A glutamate projects from a helix of a bacterial acylphosphatase, beside a strip of leucines, valines and isoleucine where that helix meets a β-sheet. This enzyme was the target for a nanobody, which a script altered step by step, comparing each design with the best so far, the reference. Every structure and binding outcome here came from computation, and none from measurement.

Target sequence: MSKENLKHLTVKIYGRVQGINFRSSAREEAENLNIKGFVRNERDDSVLIEAEGTKENLEELLAWCKKGPLRAEVERVEIEEKDIVGYKNFEIQYS

Starting nanobody, numbered sequentially along the chain: QVQLQESGGGLVQAGGSLRLSCAASGNISIILRMGWYRQAPGKEREFVAAISLLGITKYADSVKGRFTISRDNAKNTVYLQMNSLKPEDTAVYYCASDFPEYWGQGTQVTVSS

A model of the two together, with the target as the first chain:
Amino acid sequence: MSKENLKHLTVKIYGRVQGINFRSSAREEAENLNIKGFVRNERDDSVLIEAEGTKENLEELLAWCKKGPLRAEVERVEIEEKDIVGYKNFEIQYS
Amino acid sequence: QVQLQESGGGLVQAGGSLRLSCAASGNISIILRMGWYRQAPGKEREFVAAISLLGITKYADSVKGRFTISRDNAKNTVYLQMNSLKPEDTAVYYCASDFPEYWGQGTQVTVSS
Repeated sequence: MSKENLKHLTVKIYGRVQGINFRSSAREEAENLNIKGFVRNERDDSVLIEAEGTKENLEELLAWCKKGPLRAEVERVEIEEKDIVGYKNFEIQYS
Repeated sequence: QVQLQESGGGLVQAGGSLRLSCAASGNISIILRMGWYRQAPGKEREFVAAISLLGITKYADSVKGRFTISRDNAKNTVYLQMNSLKPEDTAVYYCASDFPEYWGQGTQVTVSS
């Protein structure tokens, strides 16, 4: 796939989003959508996702992020477009 | 938590043009899709056009080639440019966002022959 078809989004997810399997669920969603990058808990209680994929698949991931897994209470999602890094898989980072 | 305010409706002759605007306010989160539906008296509300956060568009067949949707993400505003208007385009036009969870109050478009 041409790199011209890929975008990189930084996504921060706020709310009651840590300690409820958000990261493992996000990896599952990203893998189903062929999205590369990583997910990480942040010290401000948010979840951070760095995501590379097609426009369409990134928007599907964002739709999921607004809800999260069953126990999540997502209050806000913020995004920023960044330059492509070239991630090879989607990983959970532990900080 | 999202409020939608439509503007730009009115009365126009067939063949004319209007531009609708919809500004979103009060949100502290992203709005993934914004778009337009319309409802004529006695009919079900029908899809007109939508645009995603990253610019993916979709149009109802009845408006393709005549209507153009666009979006200014910095202003959380969507626009519907309506050209070559026909009497059958007469309806209340509603702005909607995010799996149409949020709706504006609607703006009347009346196309006279």

The glutamate, target Glu59, initially formed hydrogen bonds with Ser52 and the backbones of Leu53 and Leu54 in the nanobody's CDR2 loop. CDR1 lay across target Leu62, Ala63 and Lys66 on the helix, and Val77 and Ile79 on the adjacent strand. All substitutions below were made in the nanobody.

The first design changed Ile28 to Glu, at a CDR1 position with no lasting target contact. It ranked about level with the start and was set aside. The glutamate only grazed target Glu75 and Arg76, probably too peripherally to matter, and nanobody Phe99 lost its contact with target Ala63.

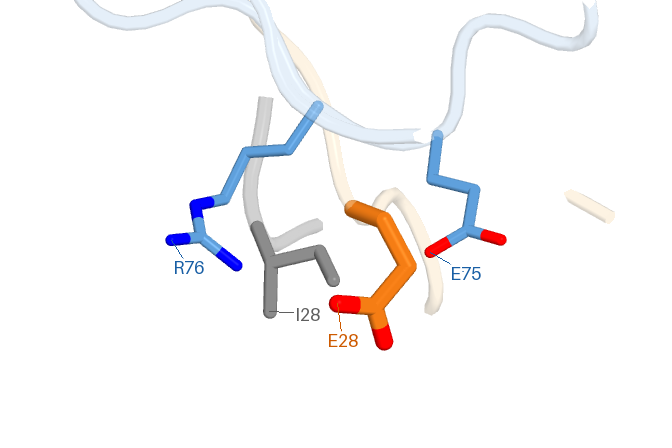
Ile28 to Glu near target Glu75 and Arg76, with the old side chain gray, the new one orange and target residues blue. Each close-up shows one of several predicted models, with close polar atoms joined by dashes; the text goes by what most predictions agree on, which may be fewer bonds.

Leu32 to Val in CDR1 came with Thr57 to Ile in CDR2. The leucine had rested on target Leu62, Ala63 and Lys66, while the threonine had no regular partner. Predicted affinity rose, and this became the reference. Val32 lay against target Glu59 and Leu62, whereas Ile57 stayed off the target. A β-branched side chain may fit the helix better at position 32, although neither substitution was tried alone.

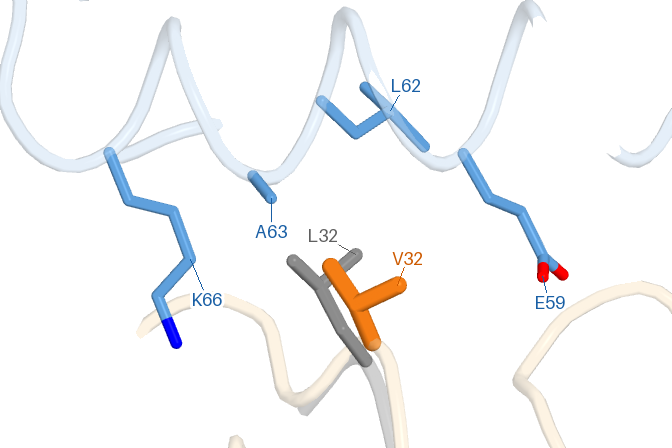
Leu32 to Val beside target Glu59, Leu62, Ala63 and Lys66.

Arg33 to Gly was paired with Leu54 to Val. The CDR1 arginine had formed a salt bridge with target Glu60, and the leucine had met target Lys55 and Glu59 through both packing and backbone hydrogen bonds. The design ranked far worse, with no reliable placement on the target. Losing the charge pair, shortening the leucine or loosening the backbone with glycine could each have contributed.

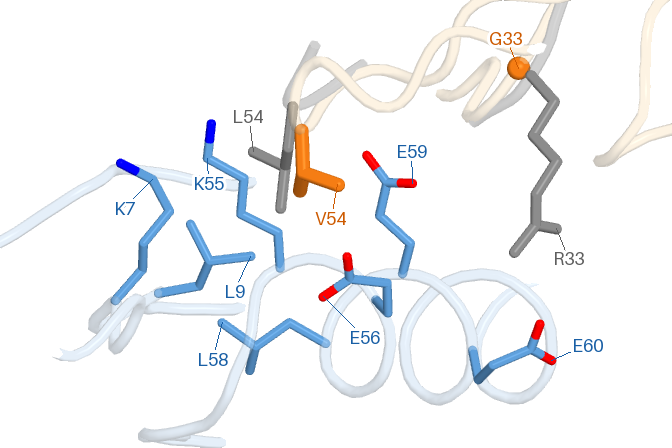
Leu54 to Val and Arg33 to Gly, overlaid on the reference pose near target Lys55, Glu59 and Glu60.

The next design combined Val32 to Asn, Arg33 to Phe and Leu53 to Phe. The valine had touched target Glu59 and Leu62, the arginine had paired with Glu60, and the leucine had covered Ile79 while its backbone bonded to Glu59. Predicted binding was much weaker. The nanobody shifted: Asn32 hydrogen-bonded to target Glu59 and touched Ile79, Phe33 merely brushed Glu59, and Phe53 met Ile79 and Glu81. CDR1 lost its hydrogen bonds to target Val77 and Lys66, for which the new contacts apparently did not compensate.

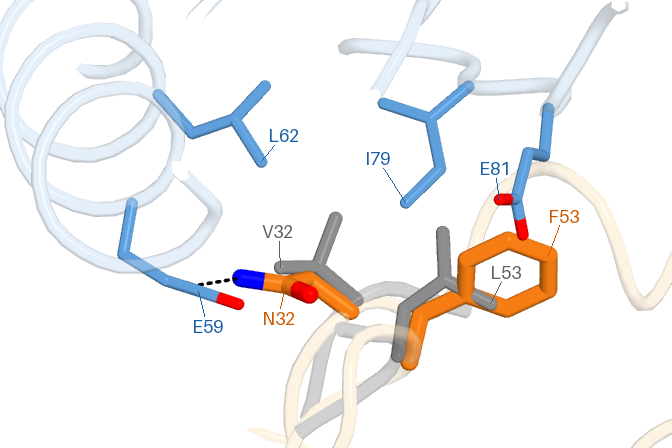
Val32 to Asn and Leu53 to Phe near target Glu59, Leu62 and Ile79, with the reference overlaid on the new pose.

Ser52 to Asp, Ile56 to Tyr and Asp98 to Gln followed. The serine had hydrogen-bonded to target Glu59, the isoleucine had leaned on target Lys55 and Glu56, and the aspartate, in CDR3, had formed a salt bridge with target Lys66. Predicted affinity fell steeply, and no convincing complex emerged. Aspartate would be expected to repel Glu59, and glutamine lacks the charge to pair with lysine, but the effects could not be separated.

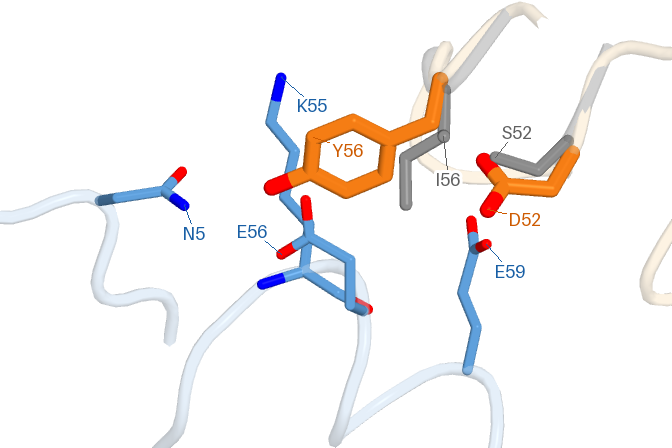
Ile56 to Tyr and Ser52 to Asp, overlaid on the reference pose near target Lys55, Glu56 and Glu59.

Ser29 to Ile altered a CDR1 residue that had touched target Arg76 and hydrogen-bonded to the backbone of Val77. This design was predicted to bind more tightly and became the reference. The hydrogen bond disappeared, but the isoleucine spread across target Lys66, Val74, Glu75, Arg76 and Val77, and nanobody Val32 gained contact with target Ala63. Covering nonpolar surface between helix and strand, including the carbon stems of charged residues, was probably worth more than the serine's bond.

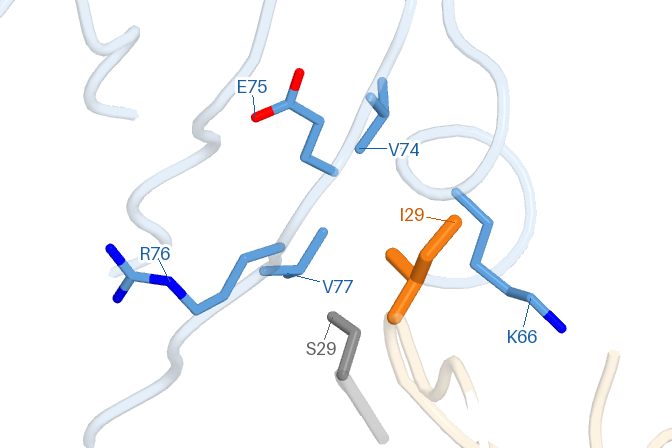
Ser29 to Ile among target Lys66, Val74, Glu75, Arg76 and Val77.

Ile29 to Val was then tried with Ile56 to Thr and Asp98 to Ala. These residues had contacted, respectively, the target's helix-strand junction, its Lys55 and Glu56, and its Lys66. The combination ranked much worse and could not be placed with confidence. It trimmed nonpolar surface in CDR1 and CDR2 and removed a salt bridge, leaving the cause ambiguous.

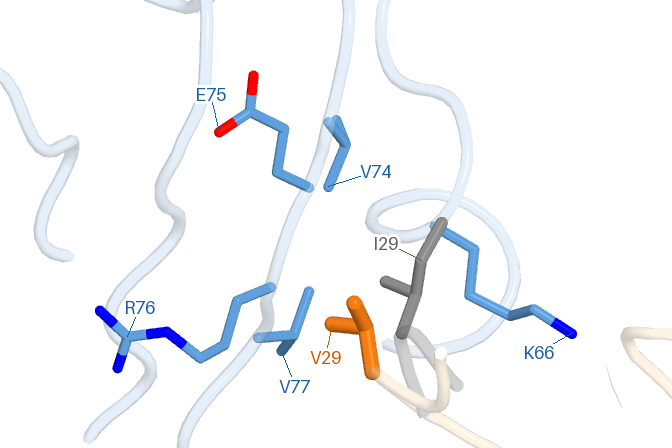
Ile29 to Val, overlaid on the reference pose near target Lys66 and Val74 to Val77.

Phe99 to Gly removed a CDR3 ring that had no persistent target contact in the reference. Predicted affinity was essentially unchanged, and the reference was kept. Glycine made no regular contact either, suggesting that the ring contributed little.

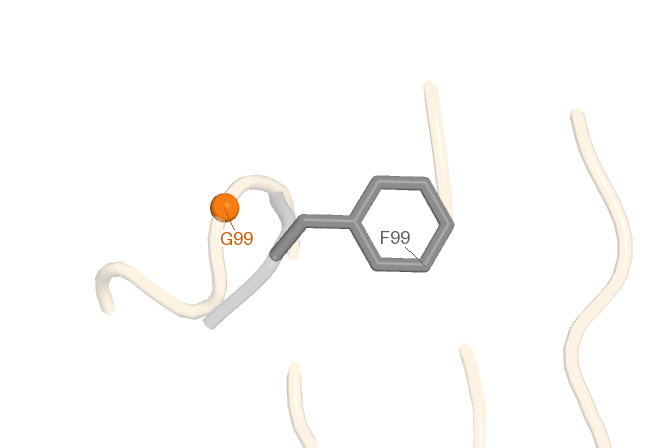
Phe99 to Gly, with no target residue near enough to be drawn.

Ile30 to Val was joined by Leu53 to Pro. The CDR1 isoleucine had nestled against target Leu62, Lys66 and Val77, and the leucine against Ile79. The pair was predicted to bind far more weakly. In a shifted pose, both new residues touched target Ile79, while nanobody Ile29 left Val74 and Glu75, and Val32 left Glu59. Valine may have underfilled its space, and proline has no backbone NH to offer a carboxylate.

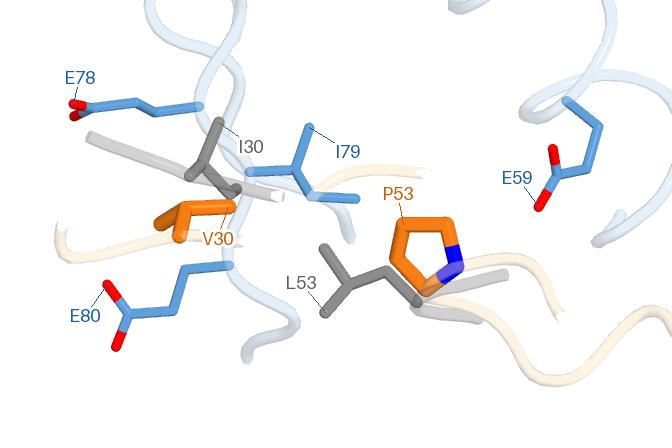
Ile30 to Val and Leu53 to Pro near target Glu59 and Ile79, with the reference overlaid on the new pose.

Asp98 to Ile, made alone, replaced the salt-bridge partner of target Lys66. Predicted affinity dropped sharply, and the model found no dependable pose. This isolated position 98 as important, most likely for its negative charge, whose loss could also help explain the designs carrying glutamine or alanine there.

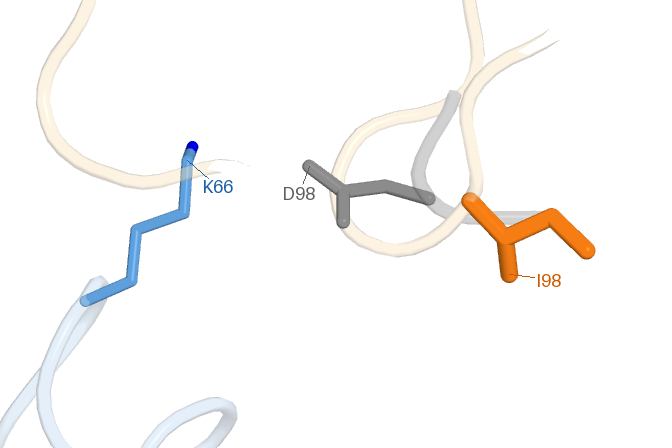
Asp98 to Ile beside target Lys66.

Ser52 to Asp returned alongside Asp98 to Arg, replacing polar partners of target Glu59 and Lys66. The design ranked far below the reference, without a credible binding position. Each substitution would bring like charges together, acid against glutamate and base against lysine, so repulsion was plausible at either site.

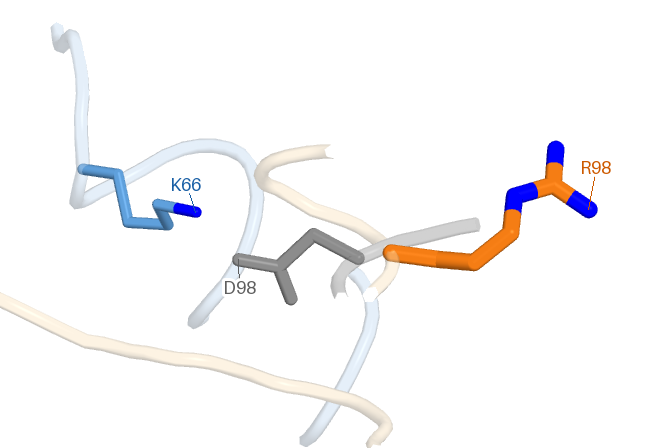
Asp98 to Arg, overlaid on the reference pose beside target Lys66.

Leu54 to Asn and Ile56 to Phe both lay in CDR2. The leucine had touched target Leu9, Lys55 and Glu59, with backbone bonds to the latter two, and the isoleucine had rested on Lys55 and Glu56. Predicted binding was much weaker, and the pose was unresolved. Asparagine may have been too polar beside Leu9, or phenylalanine too bulky against the helix.

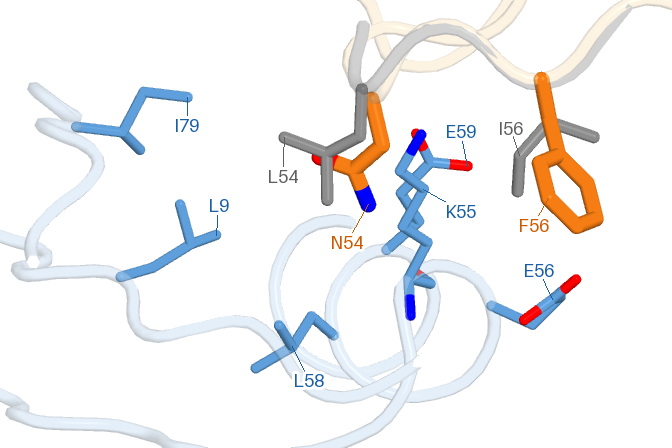
Leu54 to Asn and Ile56 to Phe, overlaid on the reference pose near target Leu9, Lys55, Glu56 and Glu59.

Another design coupled Ile30 to Gln with Ile56 to Met. The first isoleucine had contacted target Leu62, Lys66 and Val77, the second target Lys55 and Glu56. Predicted affinity fell a long way, leaving no trustworthy complex. Methionine kept its position nonpolar, so the polar glutamine was the likelier cause, though the pairing could not establish this.

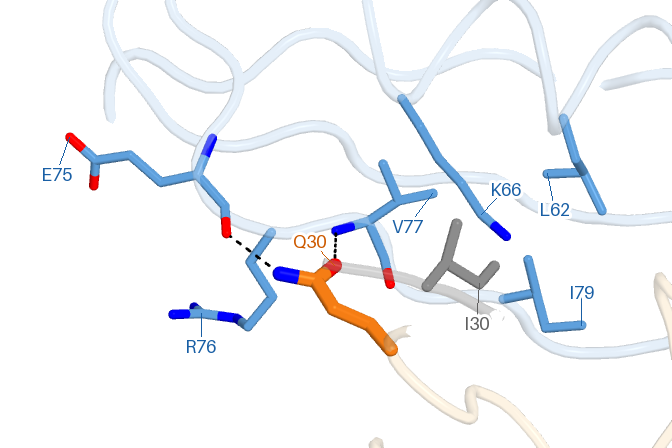
Ile30 to Gln near target Leu62, Lys66, Val77 and Ile79.

Ile30 to Gln was next made by itself, at the same contact with target Leu62, Lys66 and Val77. It too ranked far worse and lacked a reliable pose. Glutamine was therefore sufficient for the loss, probably because an amide gives up water and gains little against hydrocarbon. The methionine's effect remained unknown.

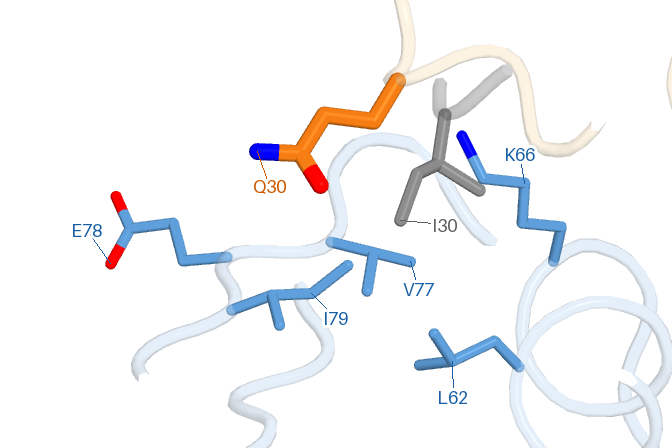
Ile30 to Gln alone, near target Leu62, Lys66, Val77 and Ile79.

Ile29 to Val, Val32 to Ile and Ile56 to Leu were made together. Position 29 had covered target Lys66 and Val74 to Val77, position 32 had met Glu59, Leu62 and Ala63, and position 56 had met Lys55 and Glu56. Predicted binding was stronger, making this the reference. Ile32 and Leu56 kept their predecessors' partners, although nanobody Ile30 lost target Leu62. Val29 gave up target Val74 but formed a backbone-to-backbone hydrogen bond with Val77. The smaller side chain may have let the loop approach the strand, but the gain belonged to the set as a whole.

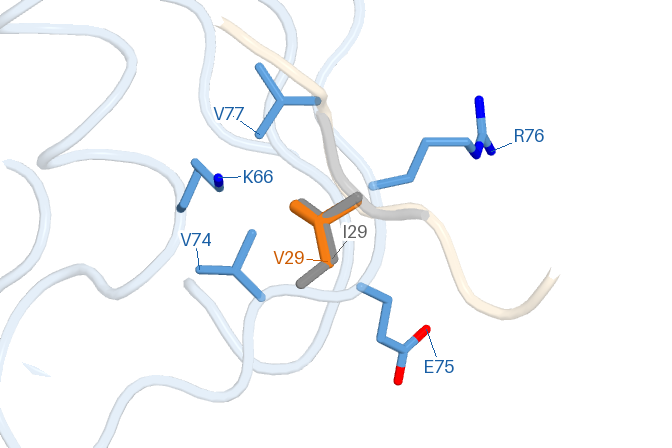
Ile29 to Val among target Lys66, Val74, Glu75, Arg76 and Val77.

Leu53 to Phe was combined with Gly55 to His in CDR2. The leucine had covered target Ile79 and bonded through its backbone to Glu59, which the glycine only skimmed. This design was predicted to bind more weakly. Phe53 kept those contacts and added target Leu62, while His55 remained marginal. In CDR1, Val29 lost target Glu75 and its backbone bond to Val77, and Ile30 traded Val77 for Ile79. Added bulk in CDR2 may have nudged its neighbor out of register.

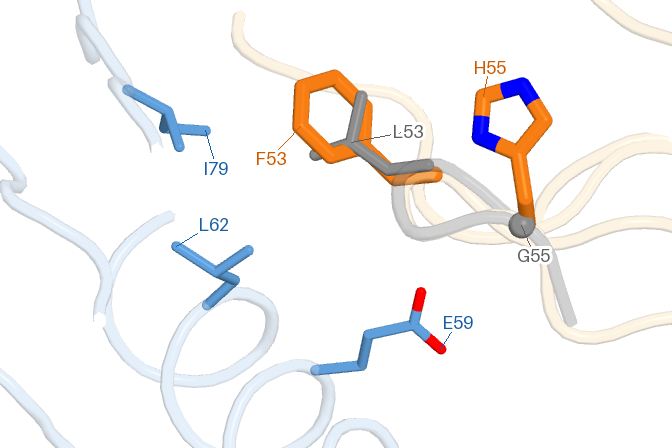
Leu53 to Phe and Gly55 to His near target Glu59, Leu62 and Ile79.

Leu54 to Tyr enlarged the residue that sat against target Leu9, Lys55 and Glu59 and made backbone bonds to the latter two. Predicted affinity fell markedly. Tyrosine also reached target Leu58 and Glu81, and nanobody Ile30 gained Ile79, but the backbone bond to Lys55 vanished, as did the one between nanobody Val29 and target Val77. Wider contact seemingly came at the expense of fit. Together with the valine and asparagine designs, this suggested a preference for leucine's particular shape.

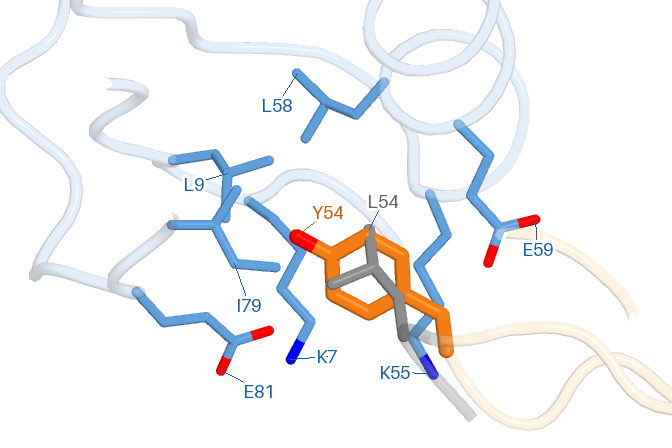
Leu54 to Tyr among target Leu9, Lys55, Leu58, Glu59 and Glu81.

The best design overall carried Ser29 to Val, Leu32 to Ile, Ile56 to Leu and Thr57 to Ile. It ranked far better than the start, with a confidently predicted interface.

Final nanobody: QVQLQESGGGLVQAGGSLRLSCAASGNIVIIIRMGWYRQAPGKEREFVAAISLLGLIKYADSVKGRFTISRDNAKNTVYLQMNSLKPEDTAVYYCASDFPEYWGQGTQVTVSS

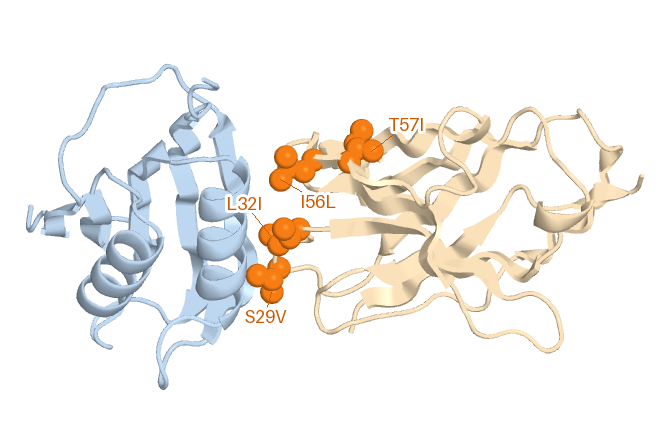
The final complex, with the target pale blue, the nanobody pale orange and side chains that differ from the start as orange spheres.

For this target, the predictions favored aliphatic packing held in register by polar anchors. In CDR1, that meant valine or isoleucine at position 29 against the target's Val77 strand, isoleucine at 30 against Lys66 and Val77, and isoleucine or valine at 32 on the helix. In CDR2, it meant leucines at 53, 54 and 56, covering target Ile79, Leu9 and the stems of Lys55 and Glu56. Target Glu59 was best served by nanobody Ser52 and the backbone of positions 53 and 54, and target Lys66 by nanobody Asp98. Positions 28 and 99 tolerated the changes tried.

The predictions disfavored glutamine at 30, tyrosine at 54 and loss of the acid at 98. On evidence from combined substitutions only, they also argued against an acid at 52, proline at 53, aromatic rings at 53 or 56, and removal of Arg33.